The target is an RNA methyltransferase from Actinomycetota.

Target sequence: MGAGCSAVLITSLDNEKLKLVRKLQDRSWRDKLGLFVAEGEDLVQAALDAGVEPVELLVAGENVEPALLAEVSTLGHPPRVIGVFRRSDLPRPPVLPEVGLALWHVGDPGNIGTLVRAADAFGPAFIATSAGSADPTGPKALRASMGAIFRVPLVGFDEAPGRKVALVAHGGRHLEKSALSGPTTFVLGAEREGLPEDVLSSCDERVTISLAAEADSLNVGVAGAIALYELARQRTTTTS

Starting minibinder sequence: MSDDDERLAKMQLFLLRLLQDDFRELRRRRRDDDDDDDDDDDDMEKLKKLIEEFKEMLRAHGYDVQ

This is the structural model for those sequences.
């Protein structure tokens, strides 16, 4: 309040920046504008640490009333900061890492975020997604990635390079016993339906995770993380 | 412990956390759905076994896991 306070510039939900934040909760608007929203100090700091600058930065009590951030937030507790970022500012190295995961219609944003975290943790690795997959820059996937989205290259499914190795629940070669050399992309399918035959037939080989006891209910995020782990294990053993 | 061994152990810790989260989620669904699906019991047992395998690997590398 106060006569000397000129700091609060946004006092209405009708403000263009707040309208933008609300629009970007919908994937269609994120796709149309090439923008996404990160809520909370940790995610915004992860972007800044990665050299990704926001196009809008809303800070409670500095340039926006705190109650208005609560109104547009997807979080249970209102954030102190909301940043709007360009998808085009996310990592786009001229040469993708040799290892990656290509996700065919993986629809759960939590699984997408987990796989991005795994690619970061077991990296360097990339994530490729089909149009039918959940948006890695959507609010749930972004939170589940815990900021890894700002470090892991994201590309389209058809842009994934290297040898395509389909992860299948049954009938594949034993992943743990398969010698995988050179650039490798593991291909993962929808949580319940798996990979359709046309995608499977385009892959160079099929592998099955026997270490996970070949359970049909194995979470796709866990399956992808195990595949990345096994490849890293093989390459460490080969270099010795 | 070599740098490669330490890196692999960190990956195993990451996987252990994911497996434990998956186990808790499966257990939660079983309580909430009131559905007596025997396949869920089998999947939970397999997941418990995998969790124990990863714990054993971590203990062999000197990590203190429960």
């Amino acid at each position: 309040m106060g006569a000397g306070c000129s700091a609060v510039l946004i006092t209405s939900l009708d403000n263009e920046k707040l309208k933008l934040v609300r629009k970007l909760q919908d994937r269609s608007w994120r796709d149309k504008l090439g923008l996404f929203v990160a809520e909370g100090e940790d995610l915004v700091q992860a972007a800044l640490d990665a050299g990704v600058e926001p196009v809008e930065l809303l800070v409670a009590g500095e340039n926006v009333e705190p109650a208005l951030l609560a109104e547009v937030s997807t979080l249970g507790h209102p954030p102190r900061v909301i940043g709007v970022f360009r998808r085009s500012d996310l990592p786009r190295p001229p040469v993708l890492p040799e290892v990656g995961l290509a996700l065919w219609h993986v629809g759960d944003p939590g699984n997408i975020g987990t796989l991005v975290r795994a690619a970061d943790a077991f990296g360097p690795a990339f994530i490729a997604t089909s149009a039918g997959s959940a948006d890695p820059t959507g609010p749930k996937a972004l939170r589940a990635s815990m900021g890894a989205i700002f470090r892991v290259p994201l590309v389209g499914f058809d842009e994934a390079p290297g040898r395509k190795v389909a992860l299948v629940a049954h009938g594949g070669r034993h992943l743990e016993k398969s010698a995988l050399s050179g650039p490798t992309t593991f291909v993962l399918g929808a949580e319940r339906e798996g990979l359709p035959e046309d995608v499977l037939s385009s892959c160079d080989e099929r592998v099955t995770i026997s270490l996970a006891a070949e359970a049909d209910s194995l979470n796709v995020g866990v399956a992808g993380a195990i595949a990345l782990y096994e490849l890293a294990r093989q390459r460490t053993t080969t270099t010795s | 412990m070599s740098d490669d061994d330490e890196r692999l152990a960190k990956m195993q810790l990451f996987l252990l956390r994911l497996l434990q989260d998956d186990f808790r989620e499966l257990r939660r669904r079983r309580r909430d759905d009131d559905d007596d699906d025997d396949d869920d019991d089998d999947d939970m047992e397999k997941l418990k076994k995998l969790i124990e395998e990863f714990k054993e690997m971590l203990r062999a590398h000197g990590y203190d896991v429960q």

All structures here are computer models, and every effect on binding is a prediction from scoring them, not a measurement.

## Position 42

The first variant puts lysine in place of the binder's Asp42, a second-helix residue with no steady contact with the target. It scores above the starting design and is carried forward. Lys42 makes no steady contact either, so contacts do not explain the gain. A positive charge may ease repulsion within this very acidic stretch of the binder.

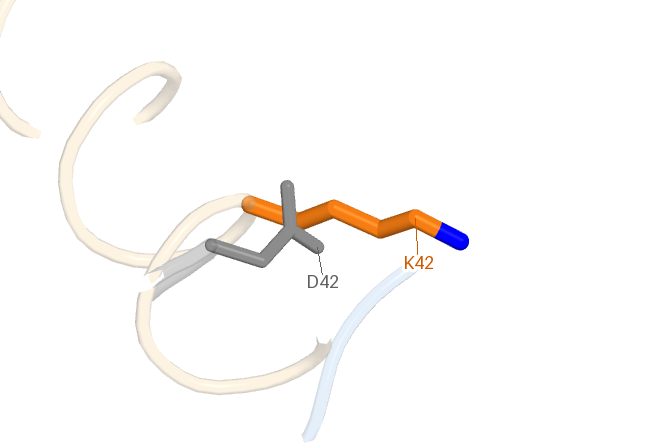
Lysine in place of Asp42, with the old side chain gray and the new one orange; target residues, blue in close-ups, are too distant to appear here. Here and below, any dashes link polar atoms that lie close in one sampled model; only those that persist from model to model count as bonds in the text.

## Position 19

Asparagine goes in place of Leu19, which sits on the binder's first helix against the target's Val222. The variant scores far below the best design so far, and leucine stays. No reliable binding arrangement emerges, so there are no new contacts to read. A polar amide is probably a poor substitute for leucine against a hydrophobic valine.

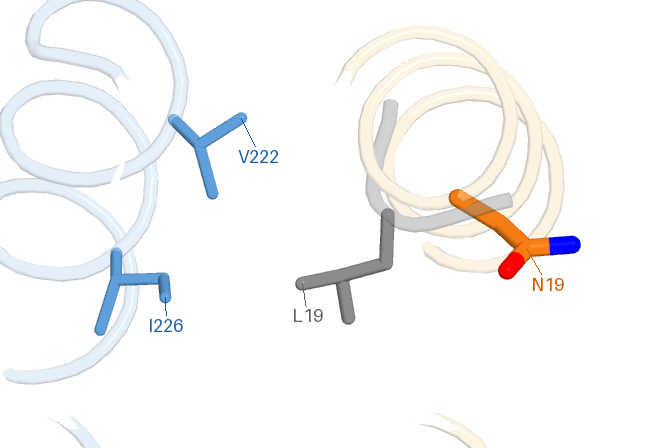
Asparagine in place of Leu19, laid onto the earlier design's pose beside target Val222 and Ile226.

## Position 54

Next comes tyrosine in place of Phe54, a second-helix residue resting on the target's Tyr229. This scores above the best design so far and is kept. Tyr54 meets the same partner, preserving the aromatic contact. Its hydroxyl may suit a partly exposed site, but no new hydrogen bond appears to account for the gain.

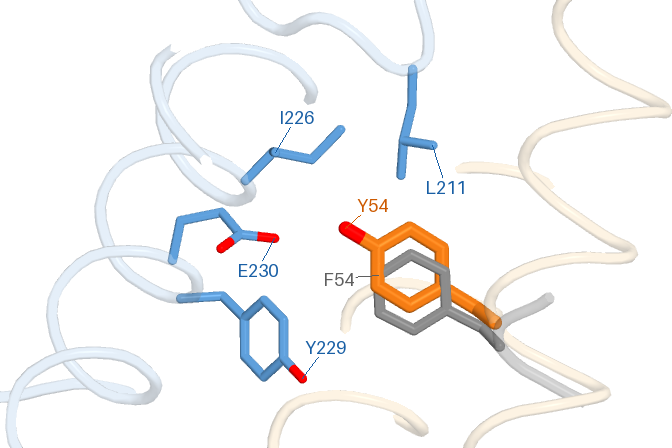
Tyrosine in place of Phe54, with target Leu211, Ile226, Tyr229 and Glu230.

## Positions 14, 50, 54 and 57

Four binder mutations arrive together: glutamate in place of Phe14, tyrosine in place of Leu50, isoleucine in place of Tyr54 and tryptophan in place of Met57. Phe14 covers the target's Arg117, Ala118, Ala121 and Phe122. Leu50 touches target Leu211, while Tyr54 and, faintly, Met57 touch target Tyr229.

The combination scores far below the best design so far and is dropped. Glu14 retains only target Phe122, Tyr50 adds target Ile226, and neither Ile54 nor Trp57 holds a contact. The binder also shifts, and its Arg7 loses a hydrogen bond to target Gly123. Trading a well-packed ring for a charge is a likely cost, though no single mutation can be blamed.

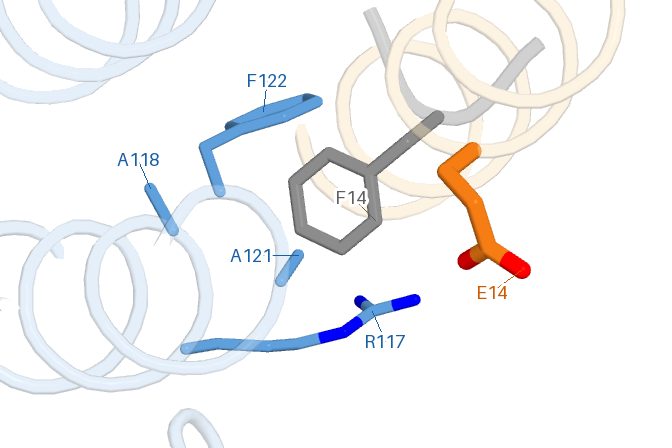
Glutamate in place of Phe14, with target Arg117, Ala118, Ala121 and Phe122.

## Valine at position 11

On the binder's first helix, valine goes in place of Met11, which spans the target's Phe122, Tyr229 and Ala232. Scoring below the best design so far, the variant is set aside. Val11 misses Ala232, and although neighboring binder residues pick up contacts, Gln12 loses its hydrogen bond to target Tyr229 and Phe14 leaves target Phe122. Valine seems too short for this site.

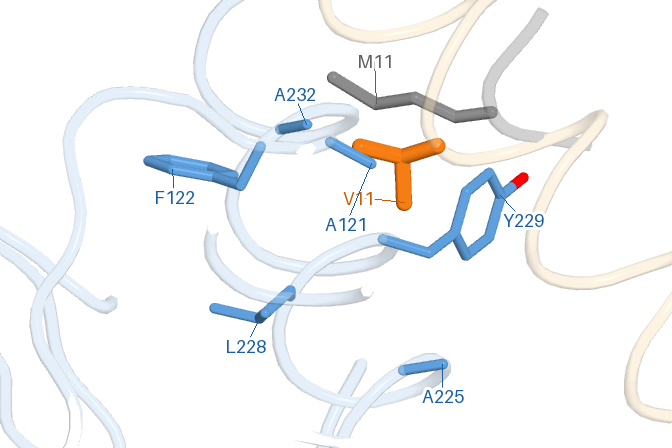
Valine in place of Met11, with target Ala121, Phe122, Ala225, Leu228, Tyr229 and Ala232.

## Position 50

This variant has methionine in place of the binder's Leu50, which lies against target Leu211. It scores level with the best design so far, so leucine remains. Met50 touches the target's Ala212 and Leu218 instead, apparently exchanging one hydrophobic fit for a comparable one.

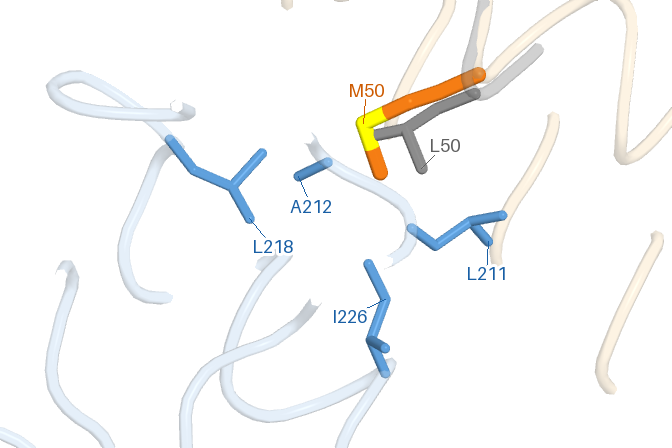
Methionine in place of Leu50, with target Leu211, Ala212, Leu218 and Ile226.

## Position 43

Asparagine goes in place of Asp43, which hydrogen-bonds from the second helix to the target's Ser217. The score is essentially unchanged, and the mutation is not kept. Asn43 has no steady partner, and the bond from binder Arg7 to target Gly123 also disappears. Neither bond seems essential, perhaps because water can satisfy the same groups.

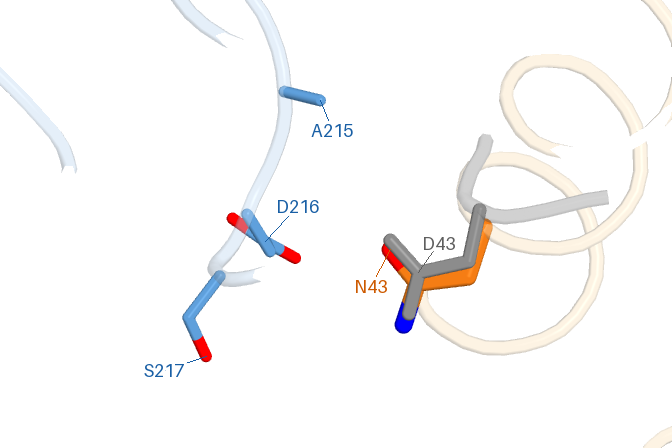
Asparagine in place of Asp43, with target Ala215, Asp216 and Ser217.

## Leucine at position 11

Here leucine stands in place of Met11, the binder residue touching target Phe122, Tyr229 and Ala232. The variant scores below the best design so far, and methionine stays. Leu11 keeps both aromatic partners and adds target Ala121 but, like valine, misses Ala232. Reach therefore appears to matter as well as hydrophobicity.

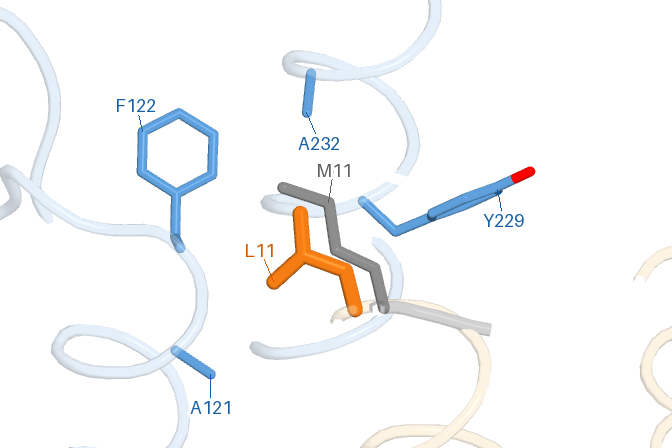
Leucine in place of Met11, with target Ala121, Phe122, Tyr229 and Ala232.

## Positions 11, 15, 22 and 43

The binder receives aspartate in place of Met11, methionine in place of both Leu15 and Asp22, and tryptophan in place of Asp43. Met11 and Leu15 share the target's Phe122 and Tyr229, with Met11 also reaching its Ala232 and Leu15 its Ala225 and Ile226. Asp22 grazes target Asn219 and Val222, and Asp43 bonds to target Ser217.

This set scores far below the best design so far and is discarded. The binder cannot be placed with confidence. Burying aspartate's charge among hydrophobic residues is a plausible cause, but the mutations are not tested separately.

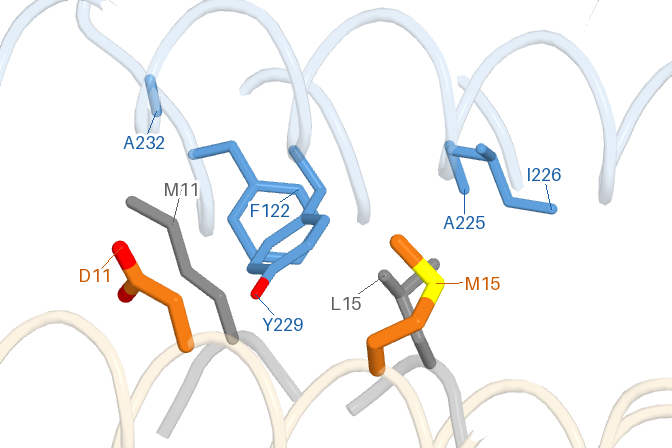
Methionine in place of Leu15 and aspartate in place of Met11, with target Phe122, Ala225, Ile226, Tyr229 and Ala232.

## Position 7

Glutamate goes in place of Arg7, a first-helix residue hydrogen-bonded to the backbone of target Gly123. The result scores below the best design so far, so arginine is retained. Glu7 finds no steady partner, and binder Lys46 stops packing against target Glu214. Since the Asn43 variant loses the Gly123 bond without penalty, the cost may instead come from adding negative charge to an already acidic binder.

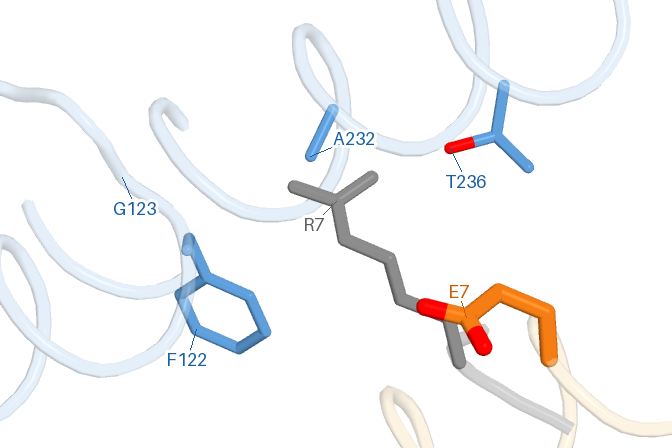
Glutamate in place of Arg7, with target Phe122, Gly123, Ala232 and Thr236.

## Position 15

Valine goes in place of Leu15, which sits on the first helix among the target's Phe122, Ala225, Ile226 and Tyr229. The variant scores above the best design so far and replaces it. Val15 touches only Ala225 and Ile226, but binder Leu8 now reaches target Ala232, and binder Phe14 reaches target Ala225. A smaller side chain may let its neighbors settle closer.

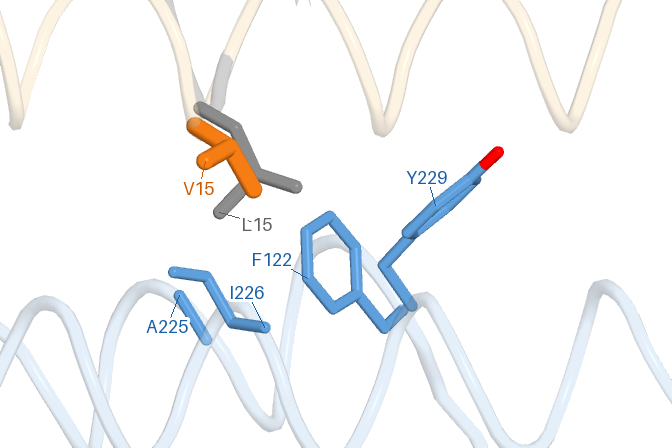
Valine in place of Leu15, with target Phe122, Ala225, Ile226 and Tyr229.

## Position 53

On the second helix, leucine goes in place of Glu53, which leans on the target's Leu211. It scores about even with the best design so far and is not adopted. Leu53 makes the same contact, suggesting that glutamate's carbon chain already supplies the useful packing.

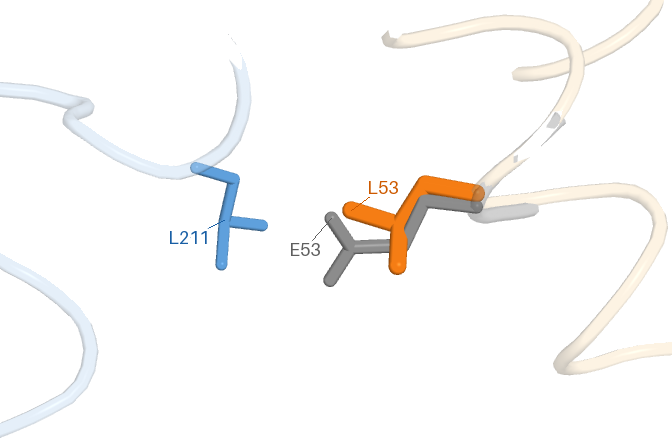
Leucine in place of Glu53, with target Leu211.

## Positions 12, 43, 45 and 46

This variant puts glutamate in place of the binder's Gln12 and Asp43, and alanine in place of its Glu45 and Lys46. Gln12 lies against target Tyr229 and hydrogen-bonds to it, Asp43 bonds to target Ser217, and Glu45 has no steady partner. Lys46 touches target Glu214 and Ala215, forming a salt bridge and a backbone hydrogen bond with Glu214.

The variant scores above the best design so far, and all four mutations are carried forward. Glu12 preserves both interactions with Tyr229, Glu43 only brushes the target, and Ala45 stays free. Ala46 rests on target Ala212, while binder Val15 gains target Phe122 and binder Leu50 gains target Leu218 and Ile226. Closer hydrophobic packing may outweigh the lost polar bonds, though the credit belongs to the set.

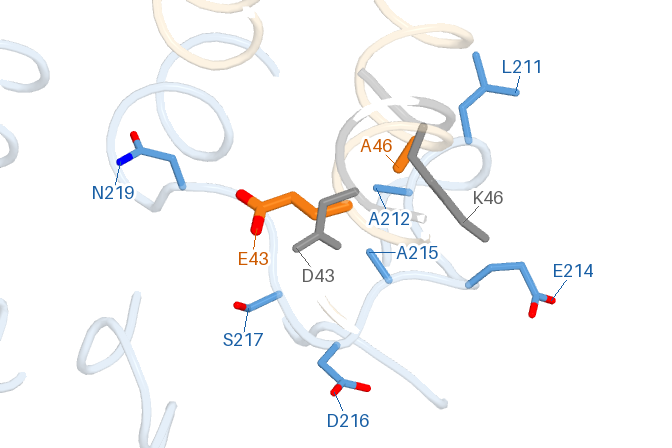
Alanine in place of Lys46 and glutamate in place of Asp43, with target residues including Leu211, Ala212, Glu214, Ala215 and Ser217.

## Tyrosine at position 11

Tyrosine goes in place of the binder's Met11, still in contact with target Phe122, Tyr229 and Ala232. The variant scores on a par with the best design so far, which keeps methionine. Tyr11 holds the same partners, although binder Val15 loses Phe122. This fits the idea that a side chain here needs to reach Ala232.

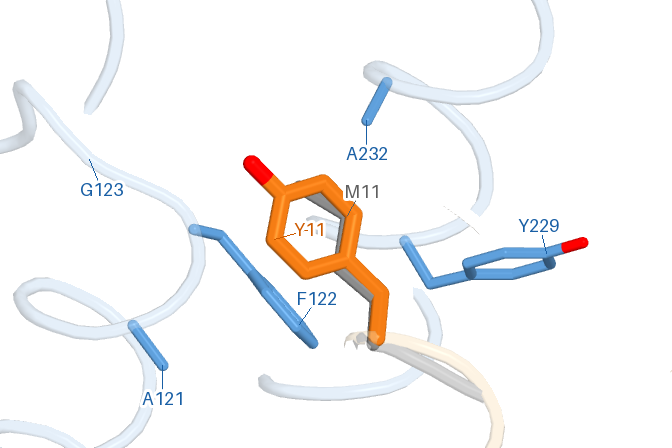
Tyrosine in place of Met11, with target Ala121, Phe122, Gly123, Tyr229 and Ala232.

## Positions 4, 11, 14 and 39

The binder takes histidine in place of Asp4, tryptophan in place of Met11, leucine in place of Phe14 and tyrosine in place of Asp39. Asp4 touches target Thr236, and Met11 spans target Phe122, Tyr229 and Ala232. Phe14 covers target Arg117, Ala118, Ala121, Phe122 and Ala225, while Asp39 lies near the like-charged target Asp216.

Together they score below the best design so far, and none is kept. His4 adds target Thr237, Trp11 keeps methionine's partners, and Tyr39 makes no steady contact. Leu14 retains only Phe122, and among other rearrangements, binder Val15 trades target Ala225 and Ile226 for Tyr229. Losing the broad ring at position 14 may be responsible, but so may crowding by tryptophan.

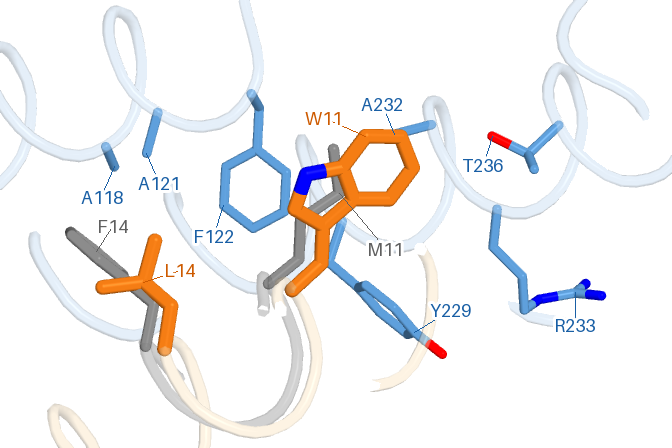
Tryptophan in place of Met11 and leucine in place of Phe14, with target residues including Ala118, Ala121, Phe122, Tyr229 and Ala232.

## Position 8

Methionine goes in place of Leu8, a first-helix residue against the target's Tyr229, Ala232, Arg233 and Thr236. The score hardly moves, and leucine stays. Met8 keeps all but Thr236, so either hydrophobic side chain appears adequate.

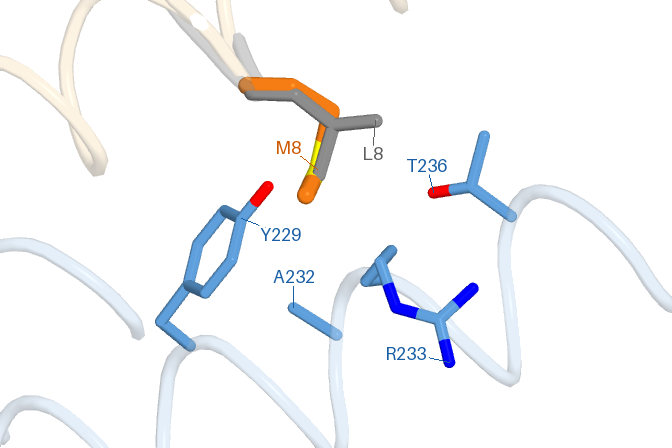
Methionine in place of Leu8, with target Tyr229, Ala232, Arg233 and Thr236.

## Position 61

Arginine goes in place of the binder's His61, which has no steady target contact from its place on the second helix. This scores level with the best design so far and is left out. Arg61 just grazes target Tyr229, probably too lightly to matter.

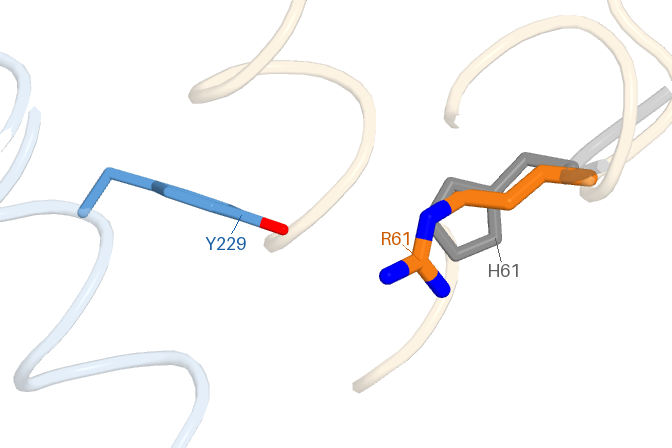
Arginine in place of His61, with target Tyr229.

## What the predictions favor

The best design overall carries Glu12, Val15, Lys42, Glu43, Ala45, Ala46 and Tyr54. It scores far above the starting design, and its interface is predicted with confidence.

Final sequence: MSDDDERLAKMELFVLRLLQDDFRELRRRRRDDDDDDDDDDKEMAALKKLIEEYKEMLRAHGYDVQ

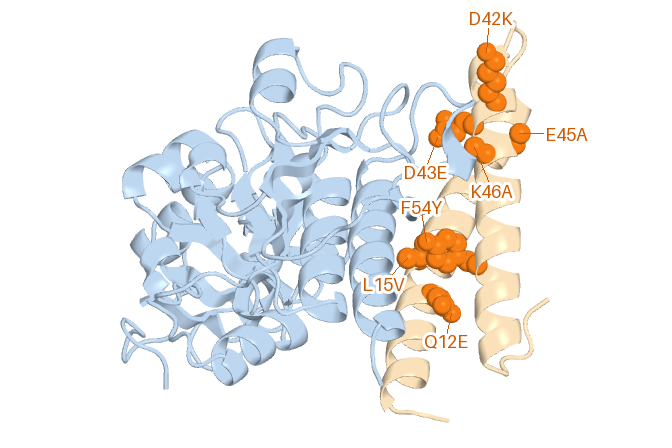
The final complex, with the target pale blue, the binder pale orange and side chains that differ from the start as orange spheres.

The predictions favor a hydrophobic face on the binder's first helix, formed by positions 8, 11, 14, 15, 18 and 19, against the target helices bearing Phe122, Val222 and Tyr229. Position 8 accepts leucine or methionine, and position 11 prefers the reach of methionine or tyrosine. Valine beats leucine at 15, and leucine suits 19. Phenylalanine appears valuable at 14, although it is replaced only in combinations, and Leu18 is never varied.

On the binder's second helix, the predictions favor tyrosine at 54 against target Tyr229, leucine or methionine at 50, and lysine over aspartate at 42. Alanine at 46 is favored as part of a group, while the hydrogen bond from position 43 appears dispensable.

They disfavor a small polar residue at binder position 19, shorter branched side chains at 11 and glutamate at 7. Acidic residues at 11 and 14 also look worth avoiding, though that evidence comes only from combined mutations.